Interviewer: How does a nanobody grip a surface where greasy side chains sit beside charges of both signs? That is the problem posed by this DUF1840 domain-containing protein from Pseudomonadota.

The target sequence is: MLVTFKCKACGNVLMFGDVARQMLSMMGHCENIPGALEAEEVPDALANLKAAAQKIHQDEQAMKNQGDNQQPETEVDDVGSLDYEPVVSLHTRATPLIEMLEIAARENCYVMWQEG

The starting nanobody is: QVQLVETGGGLVQPGGSLRLSCTASGFTLSKYNMYWVRQAPGKGLEWLSGISGRGARTSYARSVKGRFTISRDNAKNTLYLQMNSLQPDDTAVYFCVKEEVDEDRDYYTLYWGQGTQVTVSS

Modelled complex:
């Protein structure tokens, strides 16, 4: 599934549905697609997303300092269509959506998302 | 400069087969998850298939599972989509898609080729 996030103040952000659901959860929102954030909800969603992304980044750095052979085993699933072994970290995957939410908060705009 | 160039599209009869190619330049294909996406006339984007950077995992949309096969040839820096049992509703523009990261800015996006037209018609 491919999900498009939209805000009138900036360009669209596309991501895979399983990543999109993780982003919605990190924002403190239900994972339903389609959905929306009212302009008033955007600042809290932004703060939640940034905090969650930073924590993931910190946890990844801590695991690198402990060595690769000590990586915690996570549930490996087909969520996101591809494997858990990150070519790209979740904190990095969040950056365009963080940027969209920053613009939306500044411009007092709603954000919506839908399949396709 | 990053480039993705799709080839192999064209006109094919129902039940026919095509193999699409996506030649990558400006980056090493095997370092990234790669995807095929299509857009039928007047419709939204439909994810079809993905392959992990190491090639160990592949995934398919239910609509194409069993008919389409994603693969890569890392020596040729090329991604493939083998499409069998094509039907008229497979008519679309087909894109290969690369994950892109600007590591200096820690910024993620998707990079798209220009697409190749596939038309399935009797």
């Amino acid at each position: 599934m491919l999900v498009t996030f939209k805000c009138k103040a900036c360009g669209n952000v596309l991501m895979f549905g399983d990543v999109a659901r993780q982003m919605l959860s990190m924002m403190g929102h239900c994972e339903n697609i389609p959905g929306a954030l009212e302009a008033e909800e955007v600042p809290d969603a932004l703060a939640n997303l940034k905090a969650a992304a930073q924590k993931i980044h910190q946890d990844e750095q801590a695991m690198k300092n402990q060595g690769d052979n000590q990586q915690p085993e996570t549930e490996v699933d087909d969520v996101g269509s591809l494997d858990y072994e990150p070519v790209v970290s979740l904190h990095t995957r969040a950056t365009p959506l963080i940027e969209m939410l920053e613009i939306a908060a500044r411009e007092n705009c709603y954000v919506m998302w839908q399949e396709g | 400069q990053v480039q993705l160039v799709e080839t192999g599209g064209g006109l094919v009869q129902p039940g026919g087969s095509l193999r699409l190619s996506c030649t990558a330049s400006g980056f090493t294909l095997s370092k990234y998850n790669m995807y095929w996406v299509r857009q039928a006339p007047g419709k939204g984007l439909e994810w079809l298939s993905g392959i992990s950077g190491r090639g160990a995992r592949t995934s398919y949309a239910r609509s194409v599972k069993g008919r389409f096969t994603i693969s890569r040839d890392n020596a040729k820096n090329t991604l493939y989509l083998q499409m069998n049992s094509l039907q008229p509703d497979d008519t679309a523009v087909y894109f290969c898609v690369k994950e892109e990261v600007d590591e200096d800015r820690d910024y993620y996006t998707l990079y798209w080729g220009q697409g190749t037209q596939v038309t399935v018609s009797s």

Designer: It has to cover nonpolar surface without stranding charged groups away from water or a partner. All structures and binding effects here are computed predictions, not measurements. Numbering runs sequentially along each chain, with no antibody scheme, and each variant builds on the best design so far, the incumbent.

Interviewer: What do N33→R in CDR1 and R54→S in CDR2 do?

Designer: Predicted affinity is about the same, so the starting design stays. The salt bridge to target E85 passes from R54 to R33, which may amount to an even trade. R33 also lies near the like charge of target R93, and binder positions 33 and 35 lose their packing on target L82.

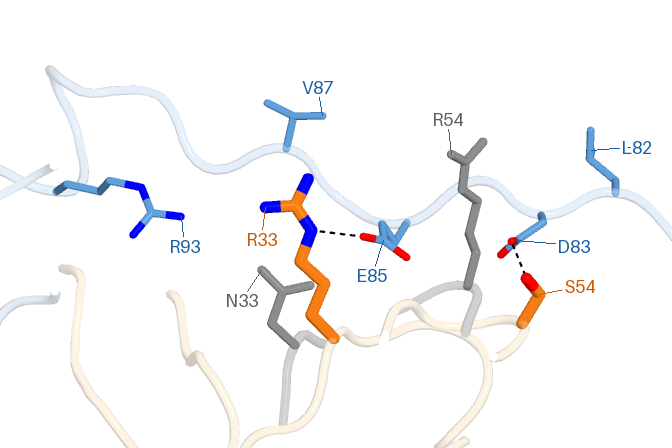
N33→R and R54→S near target L82, E85 and R93, with old side chains gray, new ones orange and target residues blue. The close-ups each come from a single predicted structure, whose polar contacts are dashed; a bond that most other predictions lack is treated as absent in the text.

Interviewer: And S52→G in CDR2?

Designer: It is predicted to be tolerated, without a gain, and is not kept. The serine only grazes target L82 and glycine has no lasting contact, so little seems to be at stake.

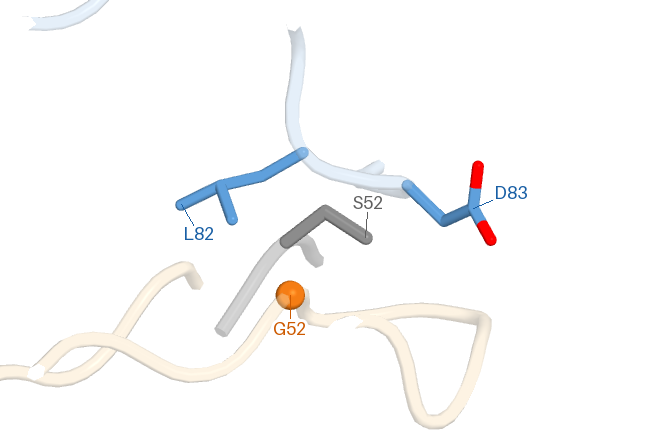
S52→G beside target L82 and D83.

Interviewer: What about Y35→W in CDR1?

Designer: It comes out ahead in the prediction and becomes the incumbent. Tryptophan lies against target F16 and L82 as tyrosine does, and its larger ring plausibly covers them better. The binder also shifts: N33 reaches target Y84, E103 hydrogen-bonds to the backbone of target S89, and R54 trades its salt bridge for packing on target P86. V101 and D106 lose contacts with target T92.

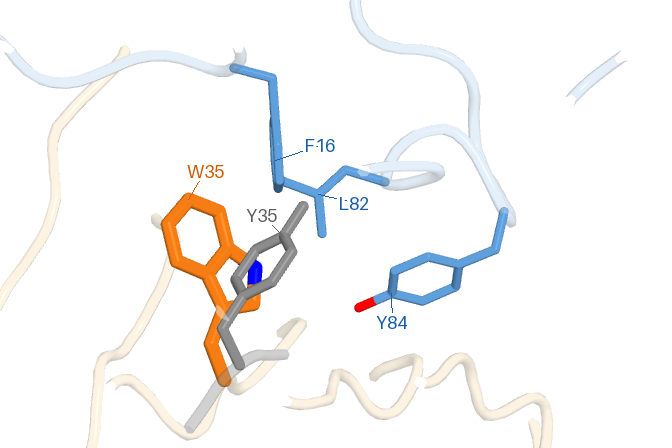
Y35→W with target F16, L82 and Y84.

Interviewer: How do E103→L and Y108→W fare, both in CDR3?

Designer: The pair underperforms in silico. Leucine cannot make the glutamate's hydrogen bonds to target S89 and T92, while W108 keeps target T92 and P96 but loses V88. Either loss could be responsible.

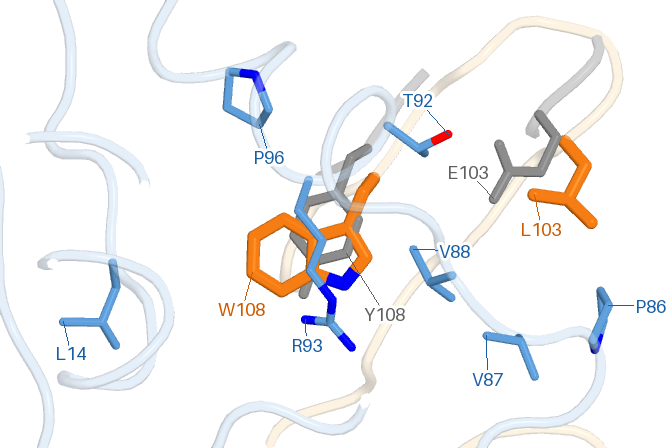
E103→L and Y108→W near target V88, T92 and P96.

Interviewer: And L110→W in the same loop?

Designer: Predicted affinity is much lower. L110 rests against target L14, and with tryptophan no reliable binding pose emerges. The spot may be too tight for so large a ring.

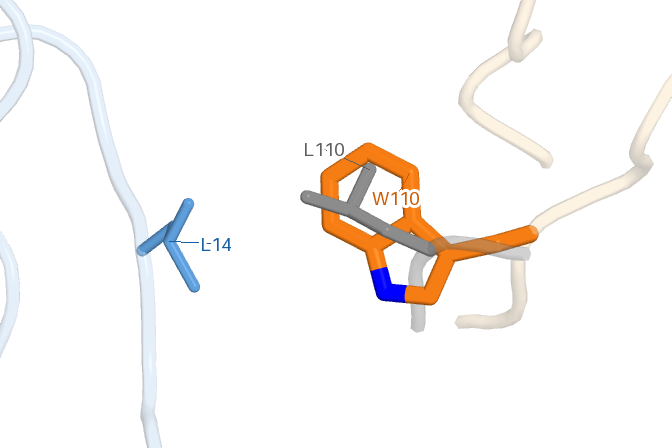
L110→W next to target L14.

Interviewer: What happens with S52→V plus E99→A in CDR3?

Designer: They are predicted to be severely damaging, and the binder cannot be placed with confidence. In the incumbent, S52 leans on target Y84 and binder E99 just brushes target R93. Valine may crowd the tyrosine, or alanine may remove a useful countercharge to the arginine.

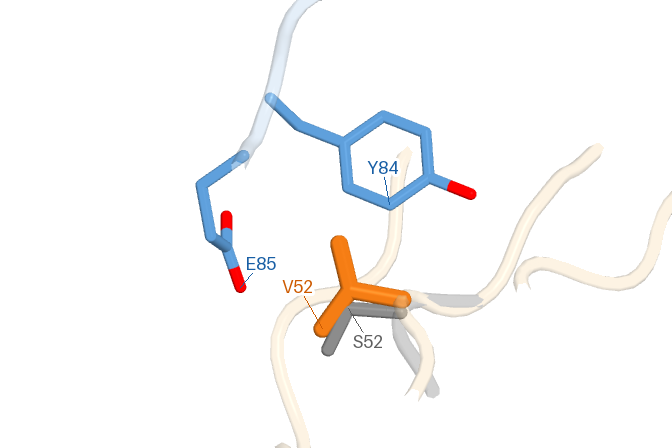
S52→V laid onto the incumbent's pose, by target Y84 and E85.

Interviewer: Suppose W35→F accompanies Y108→W?

Designer: That variant comes out behind in the prediction. F35 still meets target F16 and L82, and W108 spreads onto target M15, F16 and R93 while leaving P96. The binder shifts, and E103 loses its hydrogen bonds to target S89. A wider footprint need not mean a better fit, though neither substitution can be blamed alone.

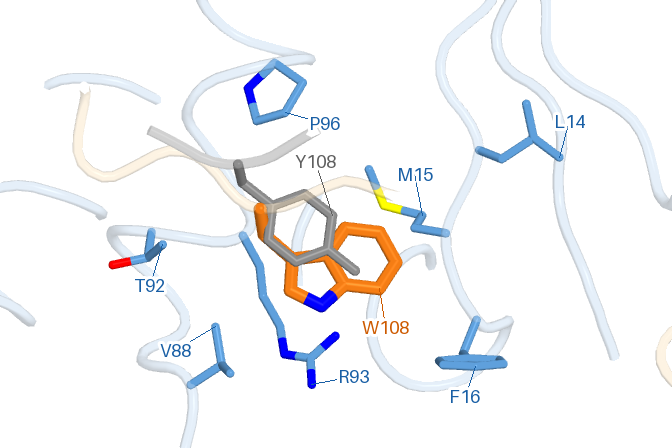
Y108→W among target M15, F16, V88, T92 and R93.

Interviewer: What about Y108→G by itself?

Designer: It is expected to reduce affinity sharply. Glycine removes the ring that covers target V88, T92 and P96, and no dependable pose remains. That suggests this tyrosine anchors CDR3.

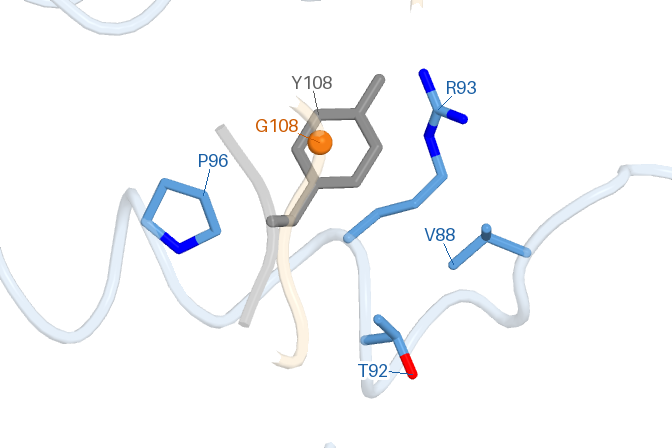
Y108→G facing target V88, T92, R93 and P96.

Interviewer: And S52→G together with T109→R in CDR3?

Designer: Predicted affinity is higher, and both join W35 in the incumbent. G52 gives up packing on target Y84 and only skims target E85, while neither residue at binder position 109 holds a contact. E103 gains packing on target S89, but the contacts don't really explain the improvement. The earlier neutral S52→G result comes from a design with Y35, so it cannot assign the credit to arginine.

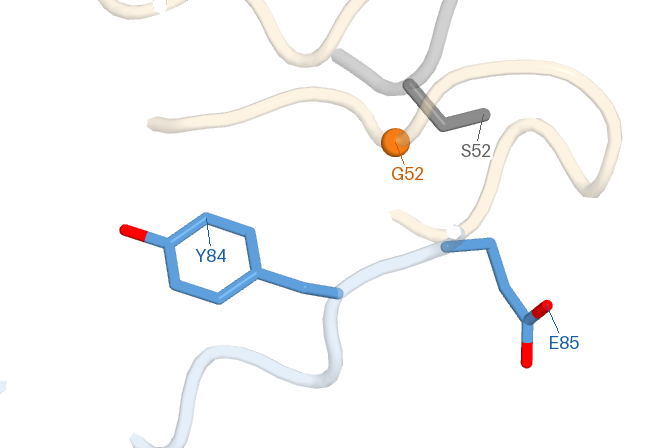
S52→G near target Y84 and E85.

Interviewer: How does N33→M with E103→S compare?

Designer: It underperforms the incumbent in silico. Methionine loses the asparagine's contact with target Y84, and serine, probably too short, lacks the glutamate's hydrogen bonds to target S89 and T92. The pose moves too, so the cause is unresolved.

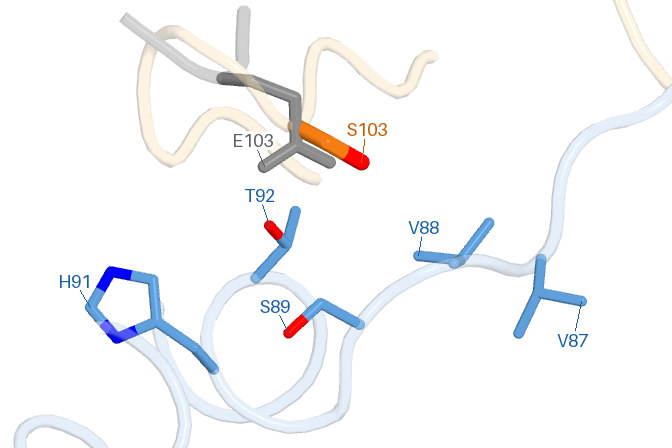
E103→S beside target S89 and T92.

Interviewer: What of E99→R and V101→Y in CDR3?

Designer: They fall far behind in the prediction, with no trustworthy pose. In this incumbent, binder E99 forms a salt bridge with target R93, so arginine would presumably turn attraction into repulsion. Tyrosine may also be too bulky where V101 meets target V88.

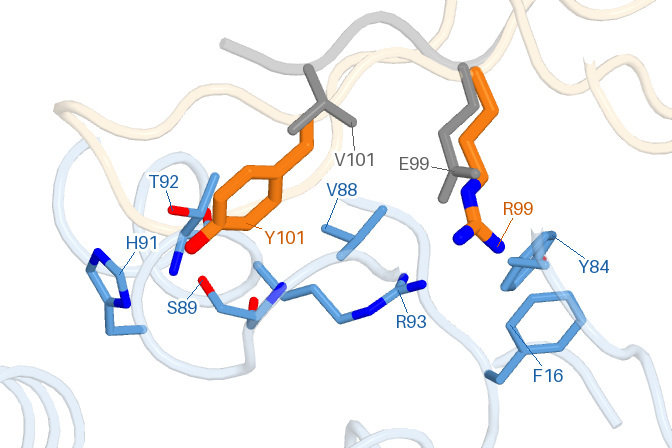
E99→R and V101→Y laid onto the incumbent's pose, near target V88, T92 and R93.

Interviewer: And G53→K in CDR2 with E99→Y?

Designer: Predicted affinity is far lower, and the complex has no convincing arrangement. Tyrosine cannot supply the charge that pairs with target R93. Lysine might also disturb the backbone hydrogen bond between G53 and target E85.

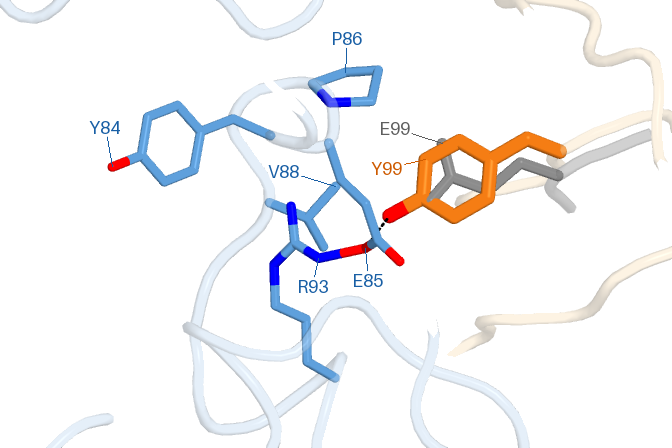
E99→Y with target Y84, V88 and R93.

Interviewer: What follows from N33→H and L110→V?

Designer: The combination is predicted to be strongly damaging. In a shifted pose, histidine leaves target Y84 and hardly reaches E85, while the shorter valine keeps only a faint touch on target L14. Loosening both packing sites together may account for the drop.

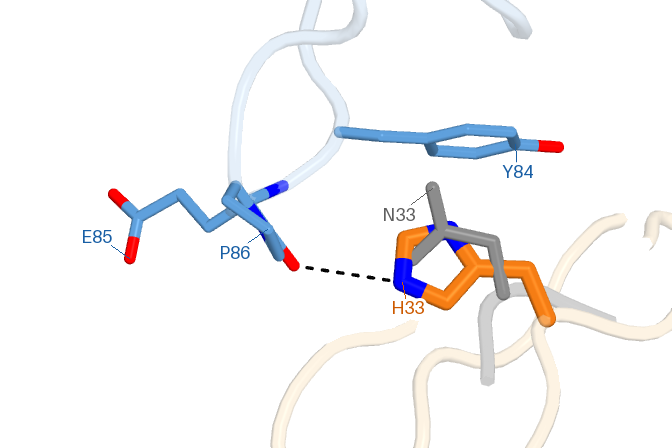
N33→H by target Y84, E85 and P86.

Interviewer: How about Y108→L?

Designer: It underperforms badly in silico. The tyrosine nestles against target V88, T92, R93 and P96 and hydrogen-bonds to R93, whereas leucine makes only glancing contact. E103 also lets go of target S89, and new contacts elsewhere don't compensate. Hydrophobicity alone appears insufficient here.

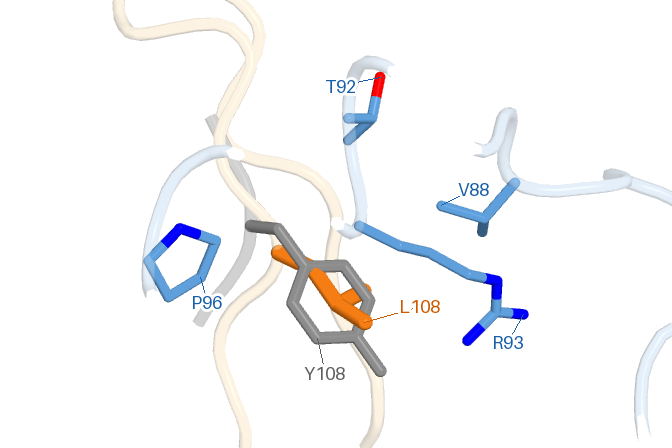
Y108→L against target V88, T92, R93 and P96.

Interviewer: And E99→V alone?

Designer: Predicted affinity is much lower, with no reliable pose. This variant isolates the position: a nonpolar branch replaces the acid paired with target R93. That salt bridge looks important, which fits every earlier variant that replaces binder E99.

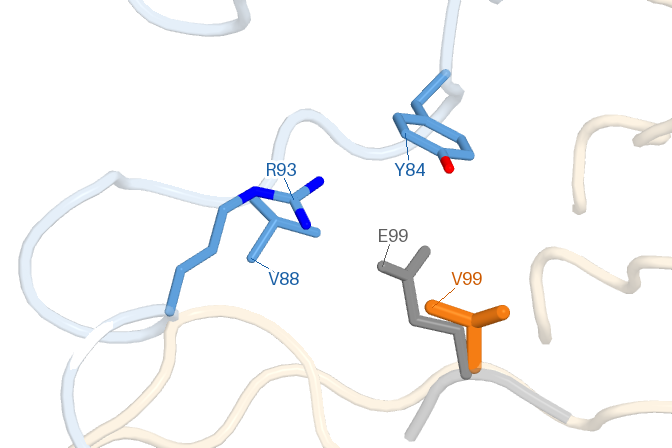
E99→V laid onto the incumbent's pose, near target Y84, V88 and R93.

Interviewer: What do S59→F in CDR2 and Y108→D give?

Designer: They are expected to reduce affinity greatly, and the binder finds no settled placement. Phenylalanine lacks the hydroxyl that bonds to the backbone of target S81. Aspartate could in principle attract target R93, but it sacrifices the ring's packing.

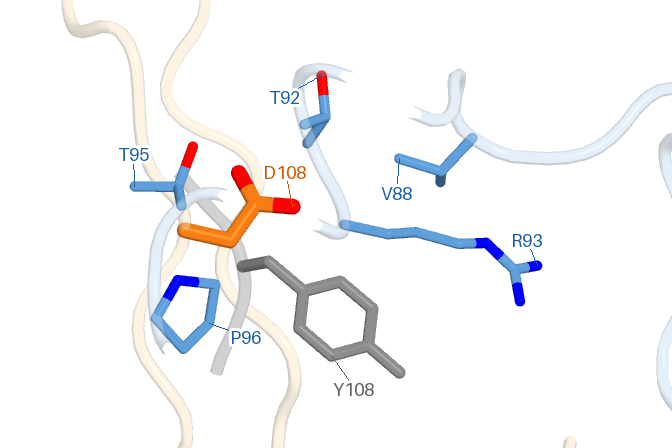
Y108→D among target V88, T92, R93 and P96.

Interviewer: And E99→I with D106→R in CDR3?

Designer: That pair comes out far behind in the prediction, without a credible pose. Isoleucine removes the salt bridge to target R93, and arginine replaces an acid that hydrogen-bonds to target H91. Losing binder E99 could suffice, so this says little about D106.

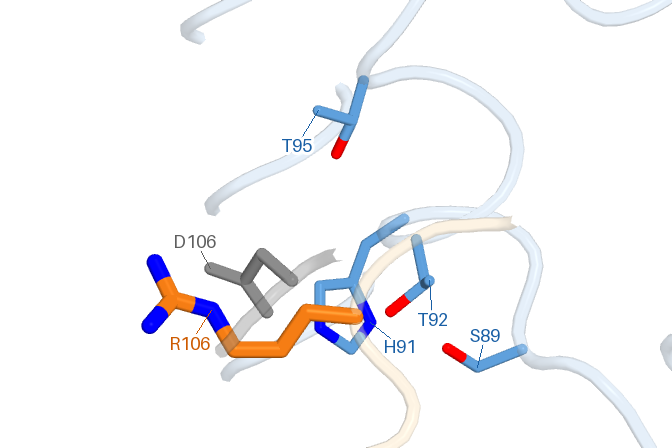
D106→R laid onto the incumbent's pose, by target H91, T92 and T95.

Interviewer: What about G53→A with E100→S in CDR3?

Designer: Together they are predicted to be advantageous, and both are carried forward. A53 loses the backbone hydrogen bond to target E85, and binder position 100 has no stable contact before or after. As the binder shifts, V101 and D106 engage target T92 while E103 releases target S89. The benefit may come indirectly through loop shape, and neither substitution can claim it alone.

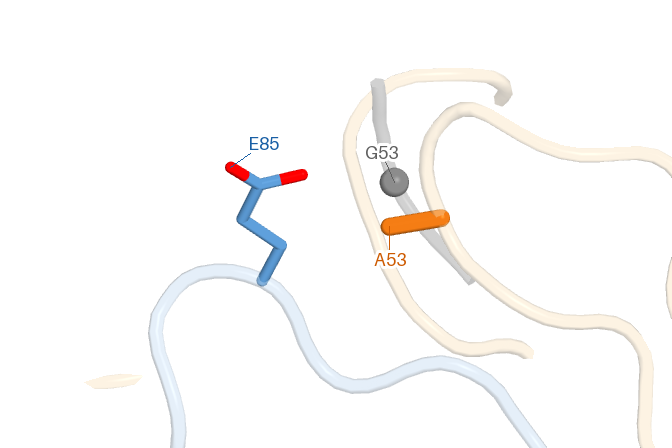
G53→A beside target E85.

Interviewer: How do Y107→P and L110→V in CDR3 fare?

Designer: Predicted affinity is far lower and the pose is uncertain, so the incumbent stands. Y107 lies along the target helix at T95, P96 and E99, hydrogen-bonding to that glutamate. Proline removes the aromatic ring and may bend the loop, while valine probably weakens contact with target L14.

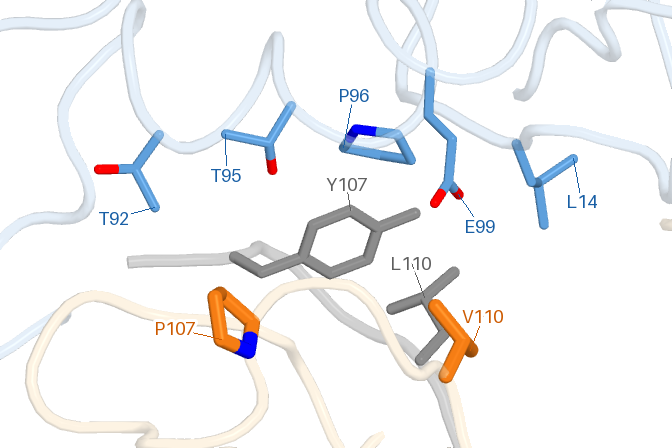
Y107→P and L110→V laid onto the incumbent's pose, with target L14, T95, P96 and E99.

Interviewer: Which design is best overall?

Designer: The one carrying Y35→W, S52→G, G53→A, E100→S and T109→R. It far outperforms the starting nanobody in silico, and its interface is predicted with confidence.

Its sequence is: QVQLVETGGGLVQPGGSLRLSCTASGFTLSKYNMWWVRQAPGKGLEWLSGIGARGARTSYARSVKGRFTISRDNAKNTLYLQMNSLQPDDTAVYFCVKESVDEDRDYYRLYWGQGTQVTVSS

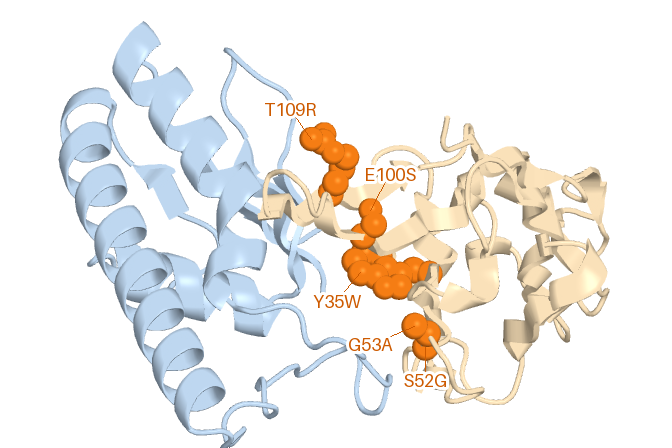
The final complex, with the target pale blue, the binder pale orange and side chains that differ from the start as orange spheres.

Interviewer: So what does this target want from a binder?

Designer: The predictions favor glutamate at binder position 99, opposite target R93, and tyrosine at 108, across target V88, T92, R93 and P96. They also favor fitted hydrophobic cover for the target's strands: tryptophan at 35 on target F16 and leucine at 110 on target L14. Framework residues V37, L45, W47 and W112 complete that cover over target L2, L14 and F16, though no variant tests them.

Y107 on the target helix and N33 on target Y84 look worth keeping, with evidence only from paired substitutions. V101 and D106 add contacts at target T92, and R54 pairs with target E85. The favored residues at binder positions 52, 53, 100 and 109 make no steady contact, so any help is probably indirect.

The predictions argue against removing or reversing the binder's charge at 99, replacing its tyrosine at 108 with a small or aliphatic residue, and putting a bulky ring at 110.